# Shaping a helical minibinder against SixA

This site on the phosphohistidine phosphatase SixA from Candidatus Jorgensenbacteria poses a mixed chemical problem. A largely hydrophobic helical surface is bordered by loops bearing acidic side chains and exposed backbone, with an arginine on a neighbouring strand. A binder has to cover the nonpolar part without leaving those polar groups stripped of water and short of partners.

All structures and outcomes here are computational predictions, and none has been measured at the bench.

Target sequence: MKIYTIRPGARDNVNADLIRVGRERAYKAGAILQKLGLGEETPLFSSPKQGALQTAEVVKEVCGFQGIAIVGWLDAVYLGDFLKEMFPLLKGMESPAAIFVGHSPHFEALLQAYFSDEISVEDGDVYEIDLDDRTAMKLS

Starting binder: SIEERKRELYERVKEFGEKLGFKEPSFKELRSKLRKFERKLKELERSDFSDENKLELAEIMADNIERKLREIKAR

Structure prediction before any mutation:
């Protein structure tokens, strides 16, 4: 099973709405994922934050996914081990892939295990994690 | 015993690197990777992850460092 992590594009300081550059990064993330040929029923999960939801909506549109599931454990303010929510969810899925729109530091903390060097996850970055091979790759 | 497993993983990576032939003059690269691994293990211990997920992530860290060392030697 493969999972994809997306950090939202740049947001304004008032409403946390995606700004033009942030929307452009969201479309690029969608284009990257579209090339993978993921099925329309691929689960797409998002943080409840406005910029994450807007990024997920762009990705949903570009890739033709059926919907967005909003989950609180992807929120930047979530305190705890978000993997205790994510991993059991993945084990219950029949889909070969799932997509998560979330935030630093959660994704950086997870992704650090997959790289020998230090990494920094930037706005609009897309990573692939192969859970079976225990590998990861930056797609963006 | 997270501490015991962390120690085992550190020694595993060290022995793996030495077996690949990371000796003088390439010993610095293995030492650098081991210092980064130790730092990542300390950060992982301070994280909010459960003990179960800390162990799983530590295993993944060791696997990926060993894979990277193998890639460097294959060049």
């Amino acid at each position: 099973m493969k999972i994809y992590t997306i950090r939202p594009g740049a947001r304004d300081n008032v409403n946390a709405d995606l700004i033009r550059v942030g929307r452009e990064r969201a479309y690029k993330a969608g284009a990257i994922l579209q090339k993978l040929g993921l099925g329309e029923e691929t689960p797409l999960f998002s943080s409840p934050k406005q910029g994450a939801l807007q990024t997920a909506e762009v990705v949903k549109e570009v890739c033709g996914f059926q919907g967005i599931a909003i989950v609180g454990w992807l929120d930047a303010v979530y305190l705890g081990d978000f993997l205790k929510e994510m991993f059991p969810l993945l084990k219950g899925m029949e889909s070969p892939a799932a997509i998560f729109v979330g935030h630093s530091p959660h994704f950086e903390a997870l992704l650090q295990a997959y790289f020998s060097d230090e990494i920094s996850v930037e706005d609009g970055d897309v990573y692939e994690i192969d859970l079976d091979d225990r590998t990861a790759m930056k797609l963006s | 015993s997270i501490e015991e497993r962390k120690r085992e993983l550190y020694e595993r990576v060290k022995e793996f690197g030495e077996k690949l032939g990371f000796k003088e003059p390439s010993f610095k690269e293995l030492r650098s990777k081991l210092r980064k691994f130790e730092r990542k293990l300390k950060e992982l211990e301070r994280s909010d992850f459960s003990d179960e997920n800390k162990l799983e992530l530590a295993e993944i860290m060791a696997d990926n460092i060993e894979r990277k060392l193998r890639e460097i030697k294959a060049r």

The binder has 75 residues, so any higher number below belongs to the target. Its second helix faces the target loop from F115 to E118, its third helix crosses A113, Y114 and R134, and the connecting loop lies near D81. Each mutant is built on and compared with the current lead, initially the starting design.

## The acidic loop and the helical surface

The first mutant, K40S, replaces a helix 2 lysine that hydrogen-bonds to the backbone of target Q112, F115 and D117. Predicted affinity decreases. No reliable binding pose emerges, but serine is presumably too short to reach across to this loop.

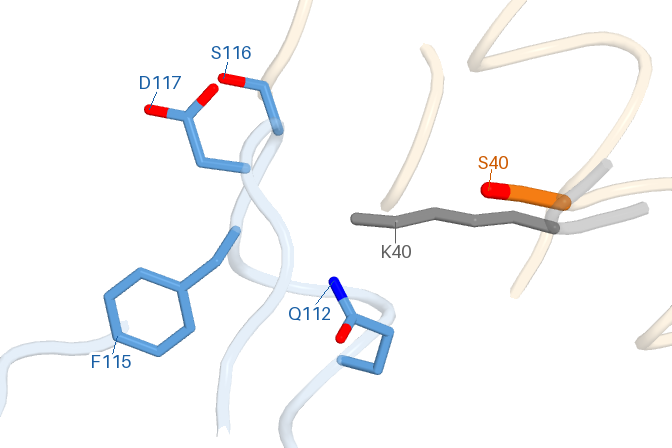
Binder mutation K40S beside target Q112, F115, S116 and D117, with the old side chain in gray, the new one in orange and target residues in blue. Dashes in these pictures mark polar contacts in a single prediction; some don't hold up in repeat predictions, and the text doesn't count them.

I65L alters a helix 3 residue that rests against target S116. Predicted affinity is essentially unchanged, and the mutation is not kept. Leucine only grazes S116, while binder K40 loses its bond to the D117 backbone and D48 leaves G80. There seems little to choose between the two isomers here.

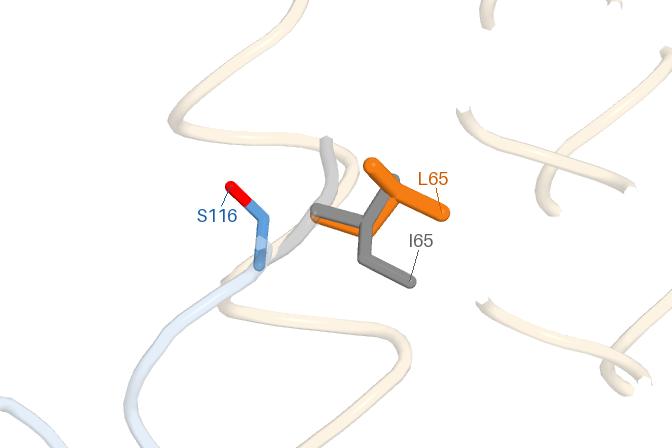
I65L beside target S116.

M61V and D63E come together, changing a methionine that lies on target A113 and an aspartate paired with R134. This mutant comes out far behind in the prediction, with no dependable pose. Valine is shorter and less comfortable in a helix, and glutamate shifts the charge outward, so either could be responsible.

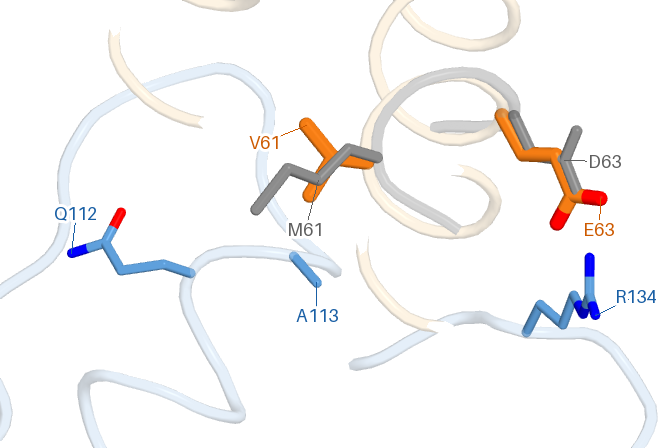
M61V and D63E laid onto the earlier design's pose, with target Q112, A113 and R134.

The next pair is D48S, at a loop residue touching target G80, and L57F, at a leucine against A113. Predicted affinity falls sharply. The binder cannot be placed with confidence; a phenyl ring may crowd the space beside A113, though its effect cannot be separated from the loop change.

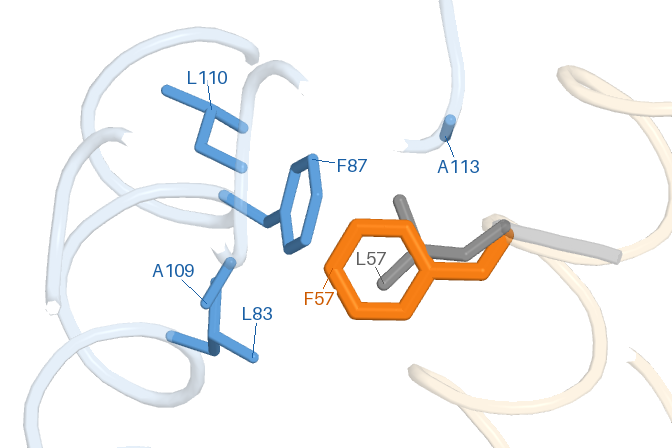
L57F among target L83, F87, A109, L110 and A113.

K40N replaces the backbone-binding lysine, while N64D changes an asparagine that sits against target Y114 and hydrogen-bonds to the R134 backbone. The result is a large decrease in predicted affinity, and the pose is uncertain. Asparagine lacks lysine's reach and aspartate lacks asparagine's side-chain hydrogen-bond donor, so both are plausible liabilities.

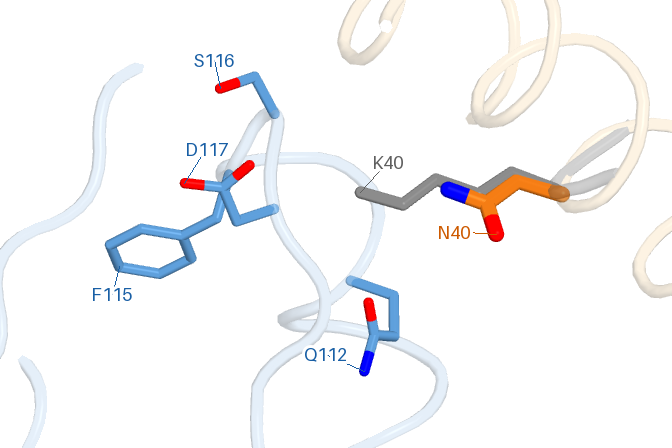
K40N laid onto the earlier design's pose, with target Q112, F115, S116 and D117.

In K33L, the outgoing lysine hydrogen-bonds to target S116 and forms a salt bridge with D117. Predicted affinity increases, and this mutant becomes the current lead. Leucine merely brushes S116, and binder R39 also loses its salt bridge to E118, so the contacts do not explain the gain. Exposed ion pairs can be worth little, which may be why these are expendable.

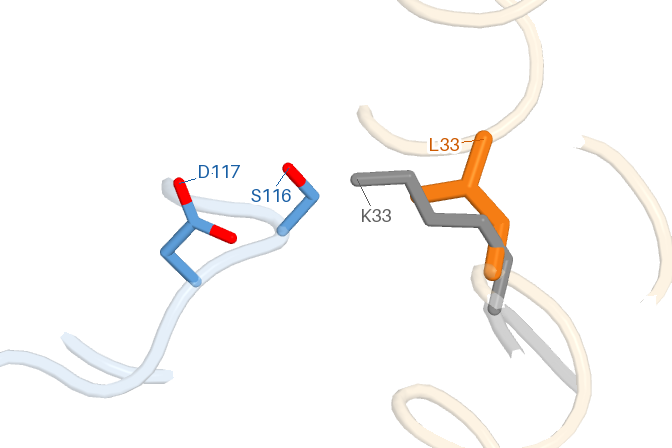
K33L beside target S116 and D117.

R39L removes an arginine now only skimming target E118, and F49Y adds a hydroxyl to a ring nestled against D81, F82, L83 and A109. The pair comes out behind in the prediction. L39 finds no lasting partner, and Y49 keeps its neighbours except A109. Binder K40 loses hydrogen bonds to Q112 and the D117 backbone, and S50 loses one to D81. The hydroxyl may displace the ring, but R39L could also contribute.

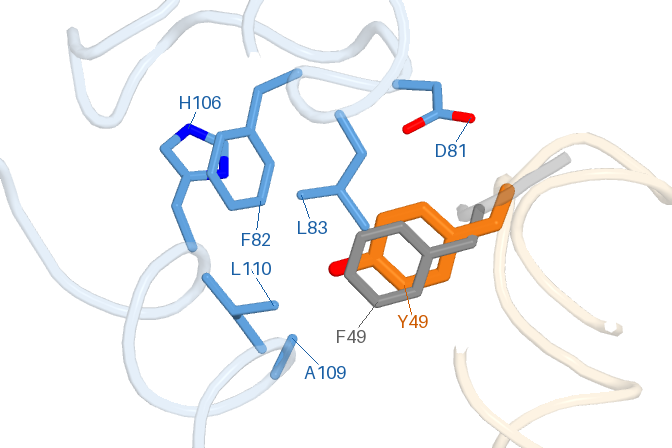
F49Y among target D81, F82, L83, H106, A109 and L110.

K40H puts an imidazole in place of the lysine, which in the current lead bonds to the target Q112 side chain as well as the backbone groups. Predicted affinity drops steeply. Histidine simply leans on Q112, probably unable to reproduce the long amine's interactions. Farther off, binder F49 and S50 lose hold of D81, while F49 meets G80 and E56 meets F87.

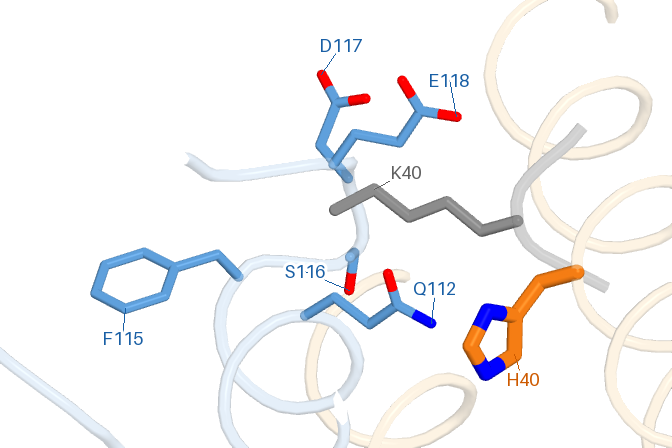
K40H with target Q112, F115, S116, D117 and E118.

K36V and K40Y together replace the lysine paired with target D117 and the one bonded around Q112. The prediction puts this mutant far behind, without a trustworthy pose. The other substitutions at position 40 make tyrosine a suspect, but valine's share is unknown.

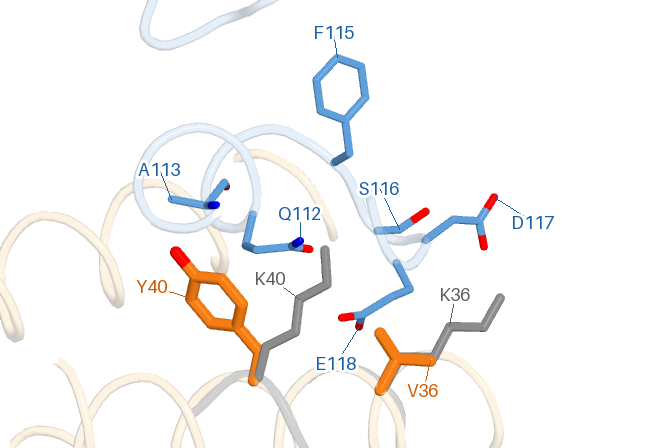
K36V and K40Y laid onto the earlier design's pose, with target Q112, A113, F115, S116, D117 and E118.

## The rim around D81, D117 and R134

On helix 3, N53T changes an asparagine that touches and hydrogen-bonds to target D81, and I60L changes an isoleucine seated against A113, Y114 and R134. Predicted affinity decreases greatly, and no convincing complex forms. Both mutations move a side-chain branch point, which could spoil a close fit at either position.

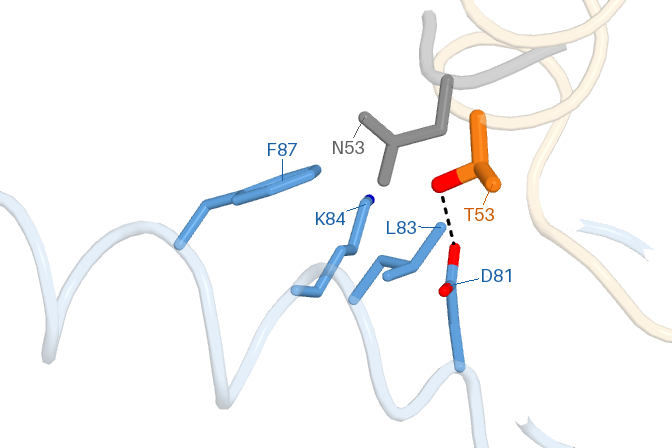
N53T near target D81, L83, K84 and F87.

N53E alone replaces that same partner of target D81. It finishes far behind in the prediction. The pose is too uncertain to read, but a longer, negatively charged side chain would plausibly be repelled by the aspartate.

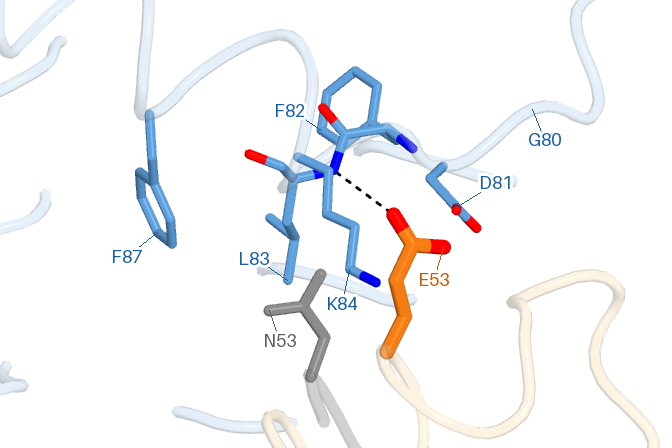
N53E with target G80, D81, F82, L83, K84 and F87.

Back on helix 2, K36Q exchanges the lysine salt-bridged to target D117 for a neutral amide. There is a large loss of predicted affinity. Glutamine makes only glancing contact with S116 and D117. Binder K40 also rearranges, giving up its bonds to Q112 and the D117 backbone to rest on Q112 and bond to the S116 backbone. The likely trouble is that the salt bridge goes with no substantial contact to replace it.

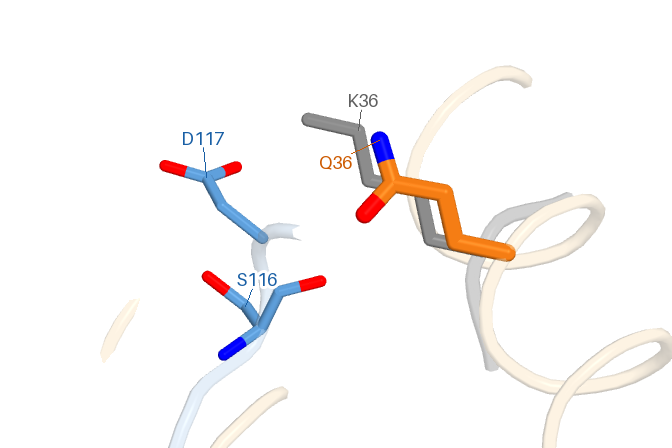
K36Q beside target S116 and D117.

E59Q neutralizes a binder glutamate that pairs with target R134 in the current lead. Predicted affinity decreases sharply. Glutamine still hydrogen-bonds to R134, suggesting that the charge matters, although binder K40 also loses bonds to Q112 and the D117 backbone.

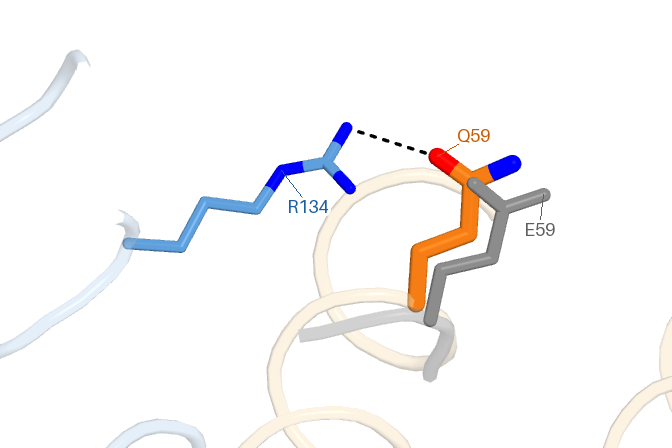
E59Q beside target R134.

R67D reverses the charge of an arginine that hydrogen-bonds to the backbone of target D133. This mutant trails far behind in the prediction and has no settled pose. Aspartate cannot donate that bond, and it probably brings a negative charge near the D133 side chain.

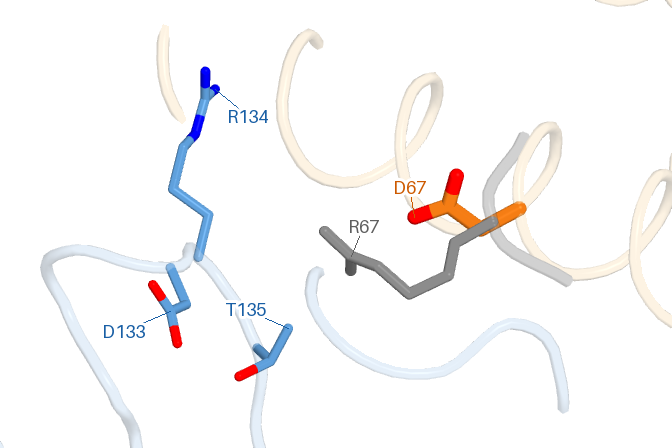
R67D with target D133, R134 and T135.

K40D reverses the charge of the lysine bonded to target Q112, F115 and D117, while D48T alters the loop contact with G80. Predicted affinity is much lower. D40 lies near the like charge of E118, and T48 touches L79 and bonds to the G80 backbone. Binder R39 regains its bridge to E118, but K36 trades its bridge for simple contact with S116 and D117. Lost hydrogen bonds and repulsion at position 40 are likely causes, though this pair cannot establish that.

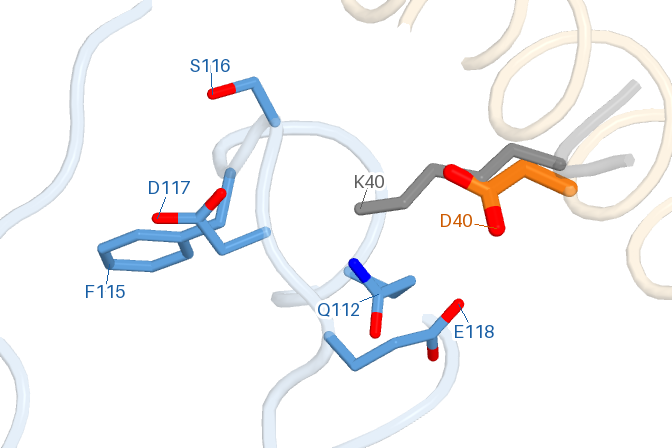
K40D with target Q112, F115, S116, D117 and E118.

N53D turns the amide facing target D81 into a carboxylate of nearly the same shape. It comes out far behind in the prediction. D53 touches L83 instead of D81, binder F49 also loses D81, and S50 loses contact with K84. With size held constant, the added charge or the missing donor is the probable cause.

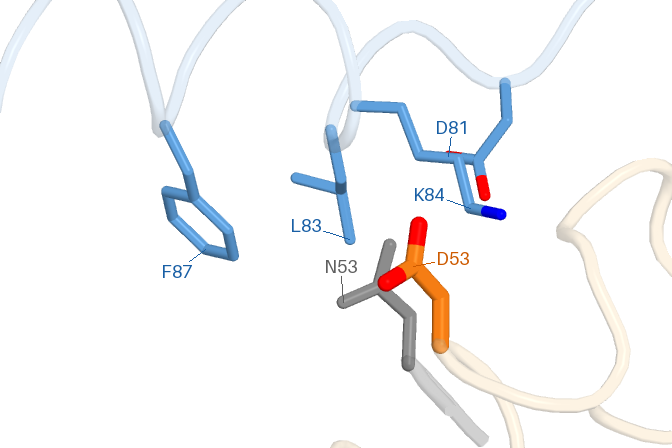
N53D near target D81, L83, K84 and F87.

## The surfaces beside S116 and F87

I65N puts an amide in place of an isoleucine that has no persistent target contact in the current lead. The mutant comes out ahead in the prediction, and I65N is carried forward with K33L. Asparagine settles against target S116. Since leucine made no difference earlier, a polar side chain may better suit this serine at the interface edge.

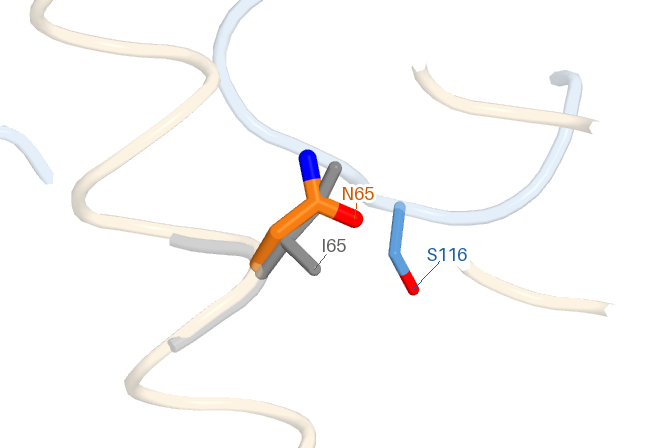
I65N beside target S116.

N53V replaces the asparagine that bonds to target D81 and now also touches F87. Predicted affinity decreases greatly, leaving no well-defined pose. Valine cannot make the side-chain hydrogen bond, and the substitutions here collectively suggest a preference for a compact, neutral amide.

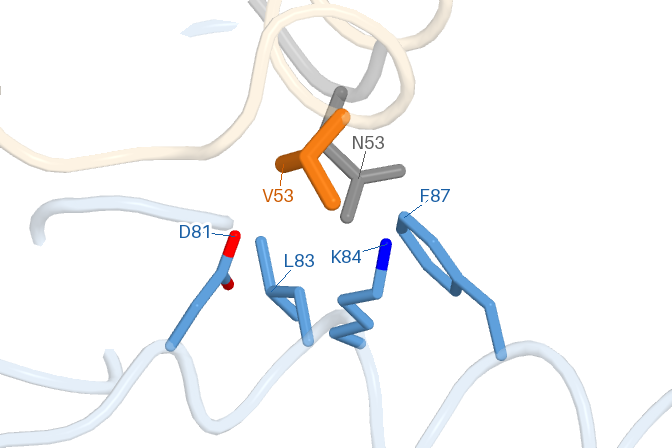
N53V near target D81, L83, K84 and F87.

K36F and D63Q each replace a salt-bridging residue, paired with target D117 and R134 respectively. Predicted affinity increases, and both mutations join the current lead. F36 lies along S116, D117 and E118, while Q63 scarcely reaches R134. Binder K40 gives up its hydrogen bonds to Q112 and F115 and pairs with E118. The broad ring may supply packing that glutamine at position 36 could not, but neither mutation is tested alone, so neither can take the credit.

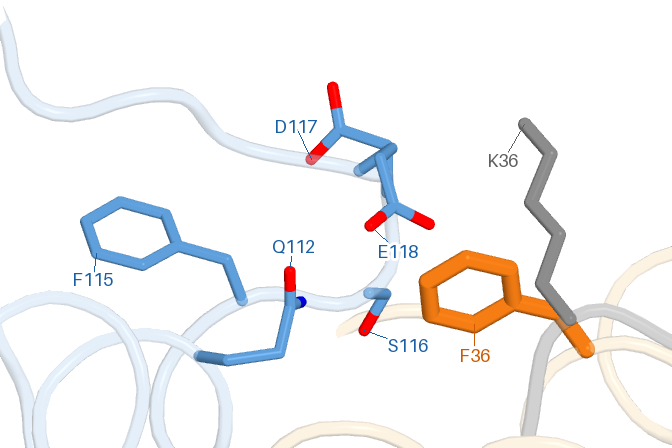
K36F with target Q112, F115, S116, D117 and E118.

## The whole interface

The best design carries K33L, K36F, D63Q and I65N. It comes out far ahead of the starting binder in the prediction, with a confidently modelled interface.

Final binder: SIEERKRELYERVKEFGEKLGFKEPSFKELRSLLRFFERKLKELERSDFSDENKLELAEIMAQNNERKLREIKAR

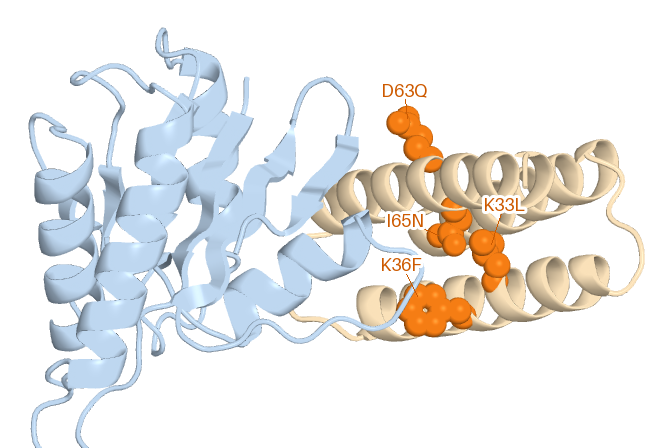
The final complex, with the target in pale blue, the binder in pale orange and side chains that differ from the start as orange spheres.

The predictions favor a hydrophobic centre, with binder L57, I60 and M61 over target A113 and F49 against L83. Mutants that reshape these residues all fall behind, though each carries a second change.

Around that centre, they favor particular polar groups. Binder position 53 prefers asparagine, even though it finally rests on L83 and F87 without its D81 bond. N64 and R67 bond to the backbone of target R134 and D133, and N65 bonds to S116. An acid near R134 appears useful: E56 makes the final salt bridge and glutamate is preferred to glutamine at 59, whereas position 63 can be neutral, at least alongside F36.

At the target's acidic loop, the predictions favor the long, positive K40, whose partners can shift. Its neighbours need not all be charged, since leucine serves at 33 and phenylalanine, in company with Q63, at 36. What they disfavor is shortening K40 or replacing it with a ring, leaving only a weak contact at 36, placing a β-branched residue at 53, and putting carboxylates at 40, 53 or 67, opposite the target's own acids.